# Mutating a minibinder against 4a-hydroxytetrahydrobiopterin dehydratase

The target is 4a-hydroxytetrahydrobiopterin dehydratase from *Tautonia*.

Target sequence: MAKLRDDEIQARLASIRGWEHLGDMLVRTWQFASARRALEFVVQARGVSDRIGHYPEVVLGFRTVRIELNSRADGGLTEKDFELAAELNALPDDR

Starting binder: ERRFRRFRFEDAGVEITVDFRINPESPPFGLDLIIDFRGDGDEEAREQLRRLKRFLRRIFEEDGEEVEIEVEEDEDRYRLRIRIFDEEEEEEE

Predicted structure:
Amino acid sequence: MAKLRDDEIQARLASIRGWEHLGDMLVRTWQFASARRALEFVVQARGVSDRIGHYPEVVLGFRTVRIELNSRADGGLTEKDFELAAELNALPDDR
Amino acid sequence: ERRFRRFRFEDAGVEITVDFRINPESPPFGLDLIIDFRGDGDEEAREQLRRLKRFLRRIFEEDGEEVEIEVEEDEDRYRLRIRIFDEEEEEEE
């Protein structure tokens, strides 16, 4: 997958609400009403990642999940990072 | 590539590769997770496991949820089973 240019990244950020472009990563943190819901979200995110074949770094905190996306093998962000971000946004969000 | 995912647990001092999956025998009032992971050496793995158990127990107990954490040790591998009981079903008695 080819590395995206900065203007391509900025254009695509509009389609993935809640994500920040930090360095060479996309980052979003979800807040949940309970630790159980946060863990359930991680399980669902794993299923999406398996389907797409692209995997994030995940940080589980107290009632929070931070997901960090990067395509280091390609030298930066790629279309797969944005595809995964969009799919994660589509997960049920009854926090 | 790998079946395990990079995972960090905030403020737990644990950074491991784990595999998360739902146990198909989960009770209707709980969530049962199996976390398979491997540490480097028995003592280091045991310490990481203790930290992980303490972290997981803390975040659920702060919510008032009841959680059971069991560890199965098999050679150089540890399997952590986490059962989280559904508060709604407890209210119905």

All structures and outcomes here are computed, with no laboratory measurement behind them.

## 1. F7L/I59E

Predicted engagement of the target by the F7L/I59E mutant falls sharply, and no reliable pose emerges. In the parent sequence, here the starting binder, F7 on strand 1 packs against target V42, V58 and L60, while I59 on the helix rests on target A35 and F62. Shrinking one side chain and charging the other could each disrupt this nonpolar surface. Neither mutation is kept.

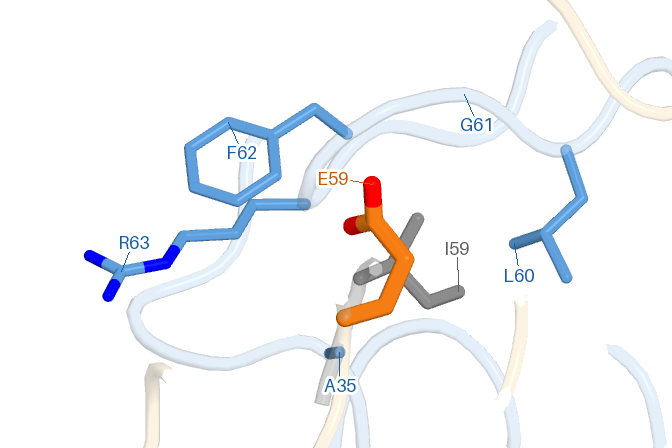
I59E beside target A35, L60, G61, F62 and R63, with the old side chain gray, the new one orange and target residues blue. Only one of the repeated predictions is pictured each time, with dashes for its possible hydrogen bonds; the description keeps to bonds found in a majority of the models.

## 2. G30Y

The G30Y mutant is predicted to bind about as strongly as the parent sequence. G30, on binder strand 3, only grazes target R36, and tyrosine finds no lasting contact. The position seems to have room for a ring but no use for it, so glycine stays.

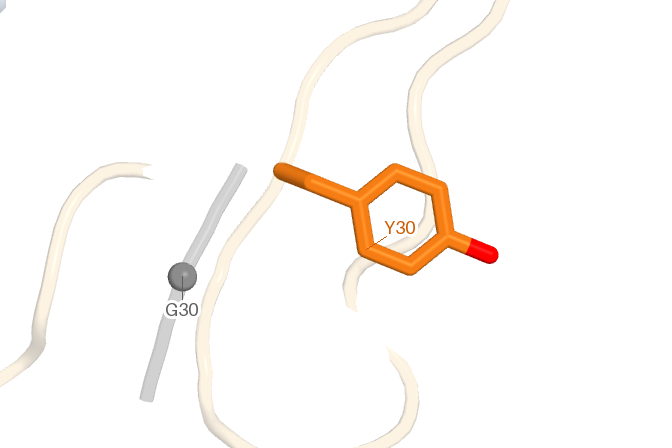
G30Y, with the old binder overlaid on the new pose and no target residue near enough to draw.

## 3. R3M/L31I/F55Y

Carrying R3M/L31I/F55Y, the binder is expected to bind worse than the parent sequence. Its loop position 3 trades a faint contact with target R46 for one with target Y55. On strand 3, L31 only brushes target E40, whereas I31 packs on both R36 and E40. On the helix, F55 lies against target L60 and G61, while tyrosine instead hydrogen-bonds to the L60 backbone. Binder D63 also gains packing on target F62.

The new contacts may not repay the loss of F55's nonpolar packing, though no single mutation can be blamed. All three are dropped.

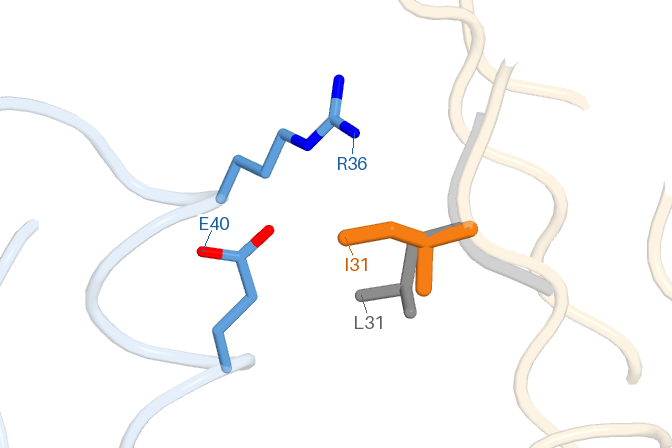
L31I beside target R36 and E40.

## 4. R6S/R8A/F60A

Modelled engagement wanes for R6S/R8A/F60A, which has no dependable pose and is discarded. On binder strand 1, R6 packs on target E57. R8 forms salt bridges with target E57 and E68, packs on V59, and pairs its backbone with V58 and L60. On the binder helix, F60 covers target A35, R36 and L39. Short side chains can still make backbone hydrogen bonds, but they probably give up too much charge pairing and packing.

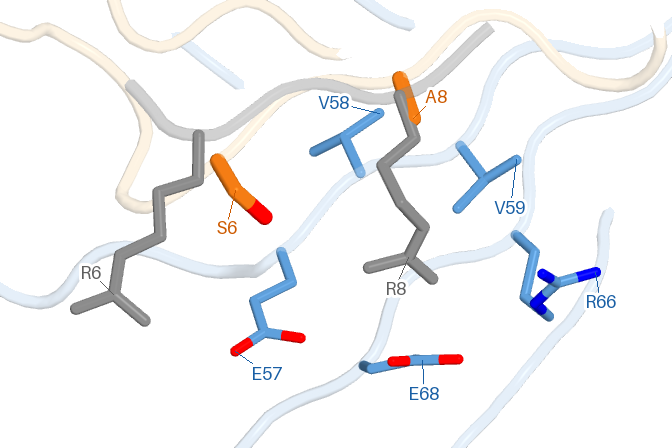
R8A and R6S beside target E57, V58, V59, R66 and E68.

## 5. D19Q

The D19Q mutant is predicted to bind less strongly. D19, on binder strand 2, forms a salt bridge with target R46, whereas neutral glutamine holds no steady contact. Binder I84 also loses its packing on target R36. This single change suggests that the charge pair is useful, and aspartate stays.

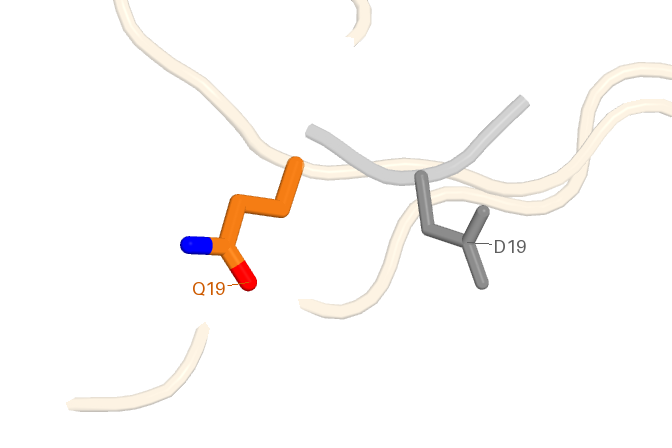
D19Q, with the old binder overlaid on the new pose and no target residue near enough to draw.

## 6. F20Q

With F20Q, the binder is expected to bind far worse than the parent sequence, and it cannot be placed with confidence. F20, on strand 2, hydrogen-bonds through its backbone to target R46. Glutamine has the same backbone, so that contact does not explain the loss. The large nonpolar ring may instead support the fold or the strand's fit against the target helix. F20 is retained.

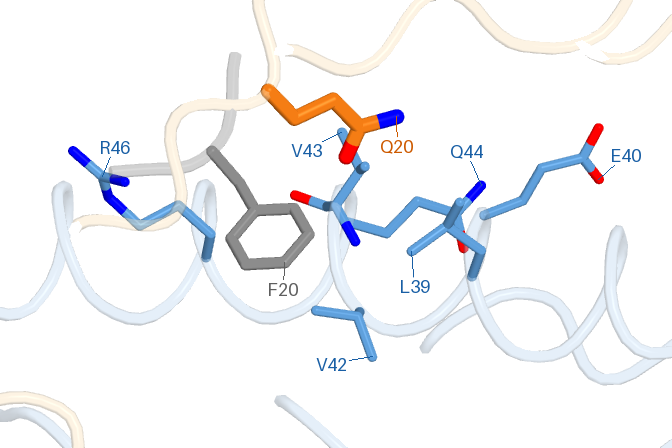
F20Q overlaid on the earlier pose, beside target L39, E40, V42, V43, Q44 and R46.

## 7. F60Y

Computed engagement by the F60Y mutant probably wanes, although this call is uncertain. Of the three target residues under binder F60, tyrosine keeps A35 and loses R36 and L39. Elsewhere, binder R2 gains packing on target D50. The added hydroxyl may fit poorly in a largely nonpolar spot, and the mutation is left behind.

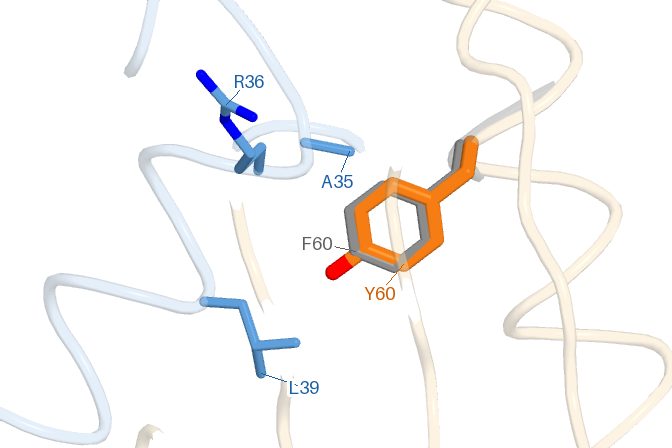
F60Y beside target A35, R36 and L39.

## 8. L33F/I59F

The L33F/I59F mutant is predicted to bind less strongly. On binder strand 3, F33 keeps leucine's contact with target L39 and adds V43. On the helix, F59 keeps target A35 and F62 and adds L60 and G61. However, binder F55 loses target G61, and binder I84 and D86 lose their packing and salt bridge, respectively, with target R36.

The bulkier rings may displace their neighbors, so local gains need not improve the whole interface. Neither is adopted.

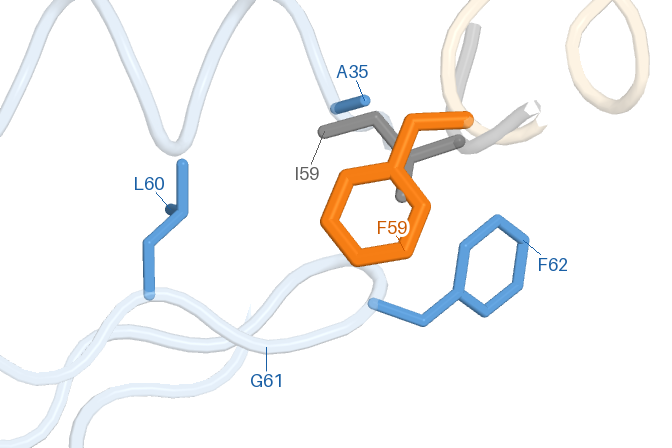
I59F beside target A35, L60, G61 and F62.

## 9. R6T

Carrying R6T, the binder is expected to bind much like the parent sequence. Threonine, which suits strands, preserves the packing on target E57 and adds a backbone hydrogen bond with target V58. Arginine's charge therefore looks dispensable here, but with no clear gain, R6 stays.

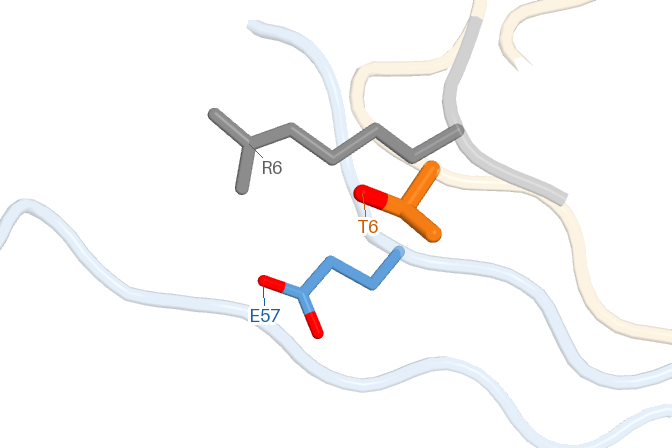
R6T beside target E57.

## 10. L33D/F55I

Predicted engagement drops steeply for L33D/F55I, leaving no trustworthy pose. Aspartate puts a charge where binder L33 meets nonpolar target L39, and isoleucine removes the flat ring that lies on target L60 and G61. Either could be costly, and both are dropped.

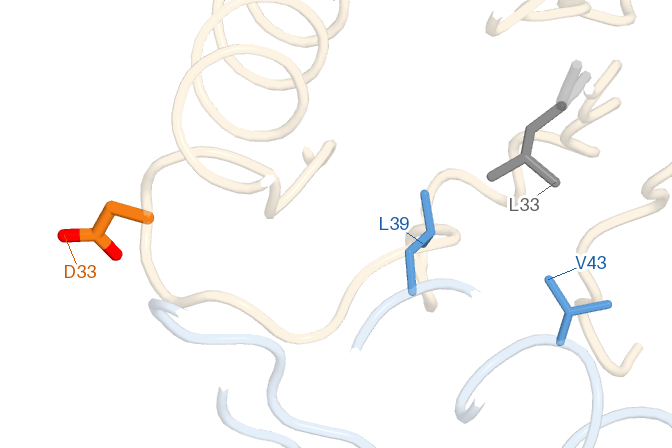
L33D overlaid on the earlier pose, beside target L39 and V43.

## 11. I84V

The I84V mutant is predicted to bind about as strongly. I84, on binder strand 5, packs against target R36, which the shorter valine hardly reaches. That contact apparently contributes little, and the parent sequence is unchanged.

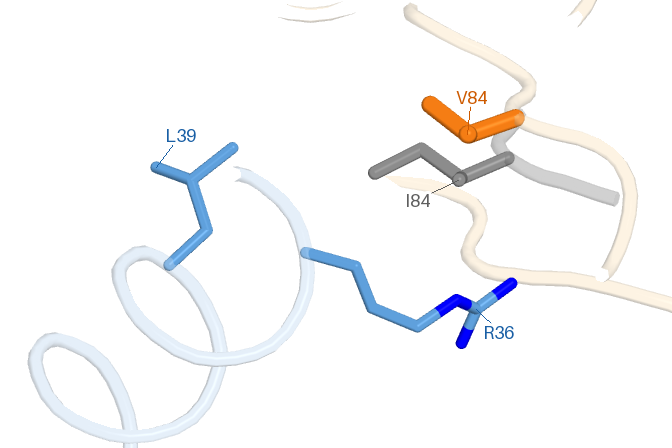
I84V beside target R36 and L39.

## 12. R3K/F20L/F60Y

With R3K/F20L/F60Y, the binder is expected to bind worse than the parent sequence and has no reliable pose. Lysine preserves the charge of binder R3, which only skims target R46. Leucine removes the ring at position 20, whose backbone bonds to that same arginine, and tyrosine again adds a hydroxyl near target A35, R36 and L39. Earlier single mutants make positions 20 and 60 the likelier causes. None of the three is kept.

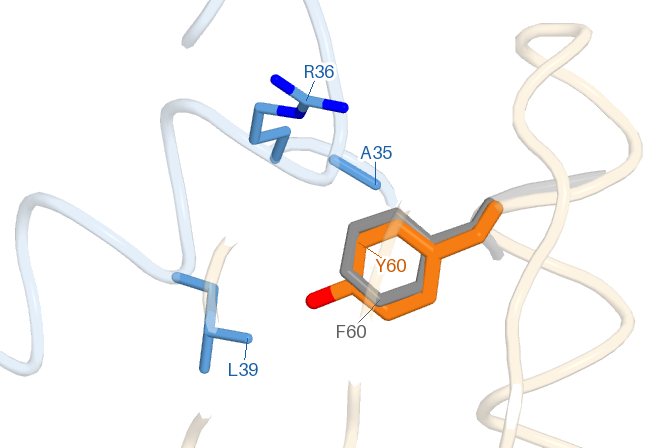
F60Y beside target A35, R36 and L39.

## 13. L33R/I59L/D86K

Modelled engagement by L33R/I59L/D86K falls sharply, with no credible pose, and the mutant is set aside. Arginine brings charge to the contact with target L39, and leucine reshapes the packing on target A35 and F62. In a binder loop, lysine replaces D86, the salt-bridge partner of target R36, potentially turning attraction into repulsion. The charge changes are plausible causes, but their effects cannot be separated.

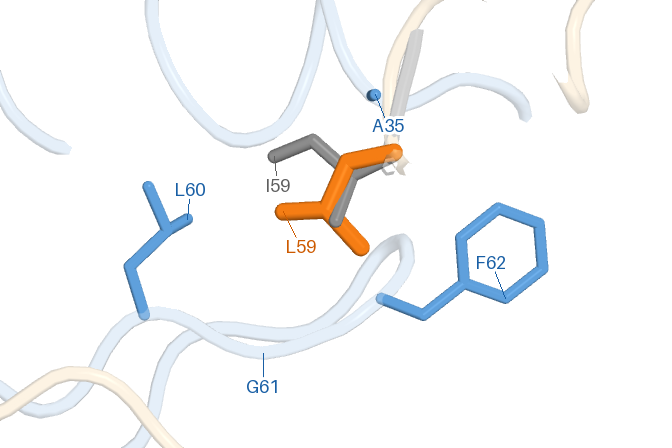
I59L beside target A35, L60, G61 and F62.

## 14. D86W

The D86W mutant is predicted to bind less strongly. Tryptophan still packs on target R36 but cannot form aspartate's salt bridge, and binder F60 and I84 both lose contact with that arginine. Lost charge, added bulk or both may be responsible. D86 stays.

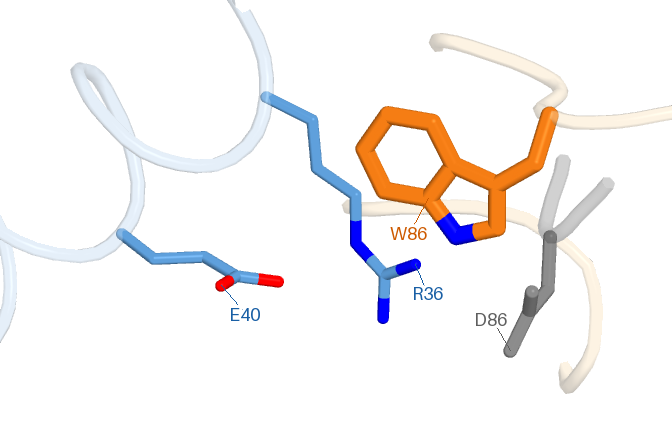
D86W beside target R36 and E40.

## 15. G30V/E62R

Carrying G30V/E62R, the binder is expected to bind better than the parent sequence. Valine makes no steady target contact where glycine grazed target R36. On the binder helix, R62 packs on target F62, just as glutamate did.

These contacts do not explain the gain. Valine may steady its strand, or arginine may suit the aromatic ring better, but neither mutation is tested alone. Both enter the new parent sequence.

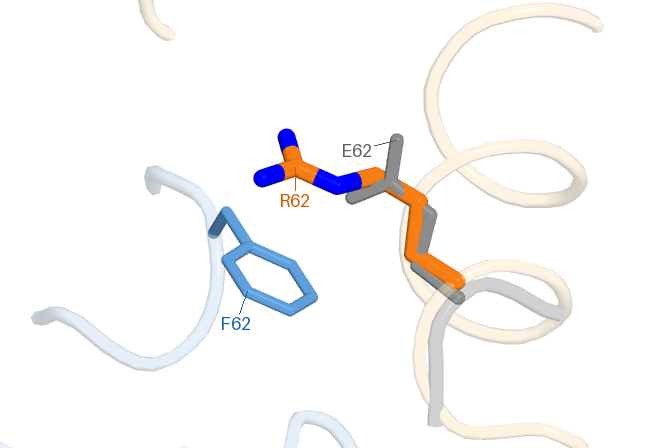
E62R beside target F62.

## 16. F7N/F29Y/R62I

Computed engagement drops steeply for F7N/F29Y/R62I, and no firm pose is found. Asparagine puts a small polar group where binder F7 covers target V42, V58 and L60. Tyrosine alters a loop residue that only brushes target R36, and isoleucine replaces the arginine on target F62. Losing F7 is a likely cause, consistent with the first mutant, though neither isolates it. The parent sequence keeps all three residues.

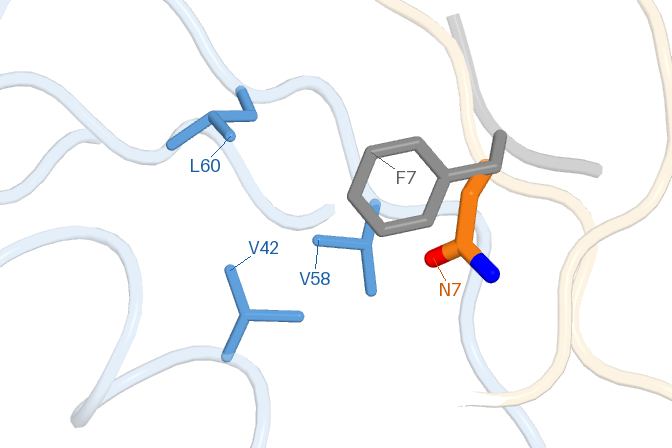
F7N beside target V42, V58 and L60.

## 17. D11G

The D11G mutant is predicted to bind more strongly. Neither residue makes a steady target contact, so the effect seems indirect. Position 11 lies in the loop after binder strand 1, next to E10, whose backbone pairs with target L60. Glycine may let that loop turn more easily, or removing the charge may help. D11G joins the parent sequence.

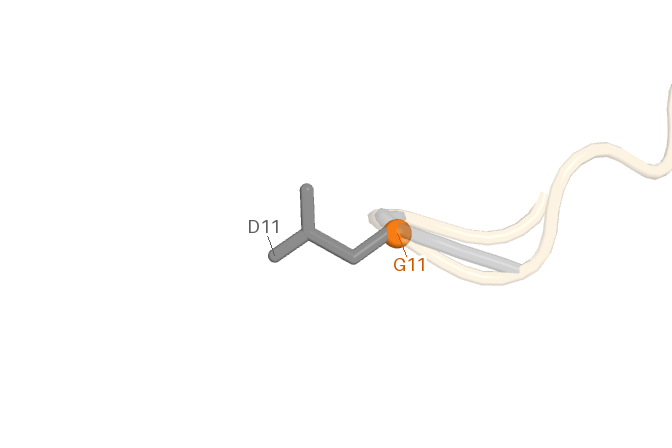
D11G, with no target residue near enough to draw.

## 18. D19E/L33I/F55A

With D19E/L33I/F55A, the binder is expected to bind far worse than the parent sequence, and its pose is unresolved. Glutamate lengthens the acid that pairs with target R46, isoleucine reshapes the contact with target L39, and alanine strips the ring from target L60 and G61. F55A is the most drastic change, but the others may contribute. None is carried forward.

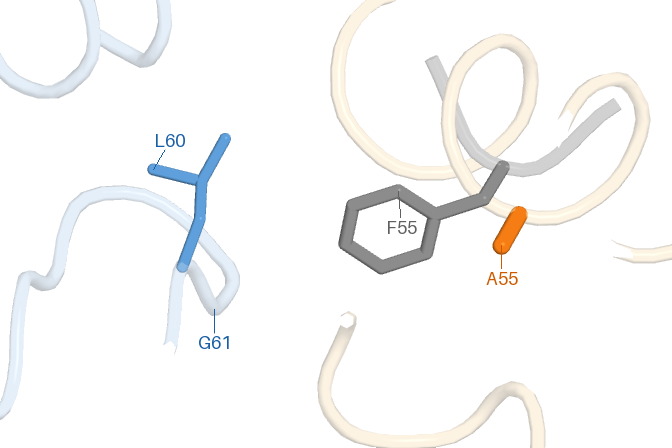
F55A beside target L60 and G61.

## 19. R5F/F9L/F60L

Predicted engagement by the R5F/F9L/F60L mutant intensifies. On binder strand 1, R5 only grazes target Y55 and P56, whereas F5 packs on target V42, R46 and V58. Neighboring binder F4 gives up its contacts with target V42, R46 and P56, so the new ring largely takes over its site. Binder L9 keeps the packing on target L60, and binder L60 keeps that on target A35, R36 and L39.

A better-seated ring, with no positive charge to oppose target R46, could explain the gain, though the leucines may share the credit. All three mutations are kept.

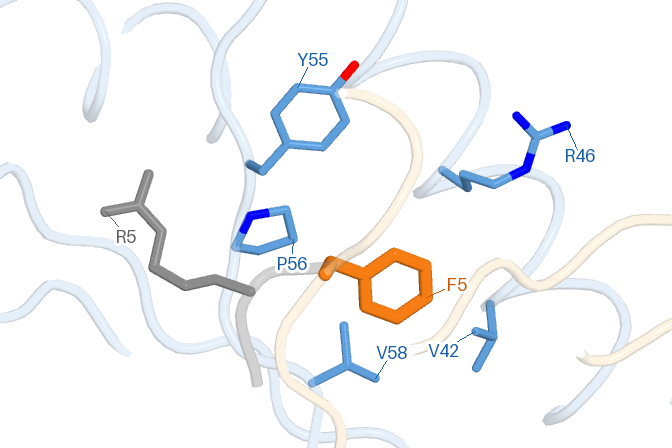
R5F beside target V42, R46, Y55, P56 and V58.

## The resulting design

The best design carries R5F/F9L/D11G/G30V/F60L/E62R. It has a confidently modelled interface and is predicted to bind far better than the starting binder.

Final sequence: ERRFFRFRLEGAGVEITVDFRINPESPPFVLDLIIDFRGDGDEEAREQLRRLKRFLRRILERDGEEVEIEVEEDEDRYRLRIRIFDEEEEEEE

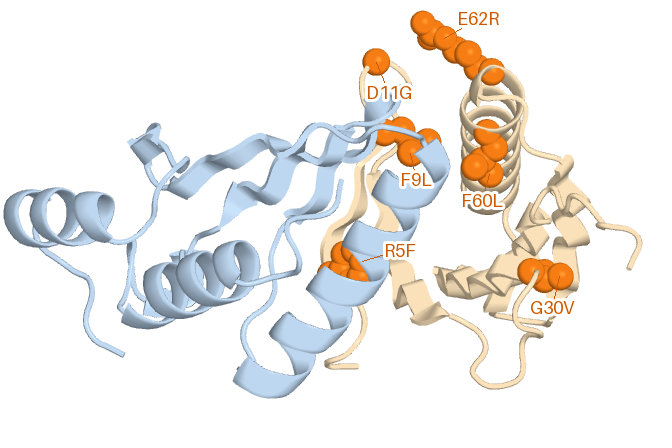
The final complex, with the target pale blue, the binder pale orange and side chains that differ from the start shown as orange spheres.

## What this target wants

The predictions favor a binder strand whose backbone pairs with target V58 and L60, here through positions 6, 8 and 10. Along it, they favor phenylalanine at 5 and 7 over the patch formed by target V42, V58 and L60, a nonpolar residue at 9, and arginine at 8 facing target E57 and E68.

Beside that strand, the favored binder keeps F20 and I22 against target V43, and L33 against target L39. Its helix presents F55, I59 and leucine or phenylalanine at 60 to target A35, L39, L60 and F62. Binder D19 pairs with target R46, and binder D63, never mutated, pairs with target R63. Binder D86 is preferred to tryptophan, although its salt bridge is absent from the final model. Glycine at binder position 11 and the V30/R62 pair help for reasons the contacts leave open.

The predictions argue against polar or charged side chains in the nonpolar patches, losing the rings at binder positions 7, 20 and 55, and enlarging 33 and 59 together. Of these, only position 20 is tested alone, so the other warnings rest on combined mutations.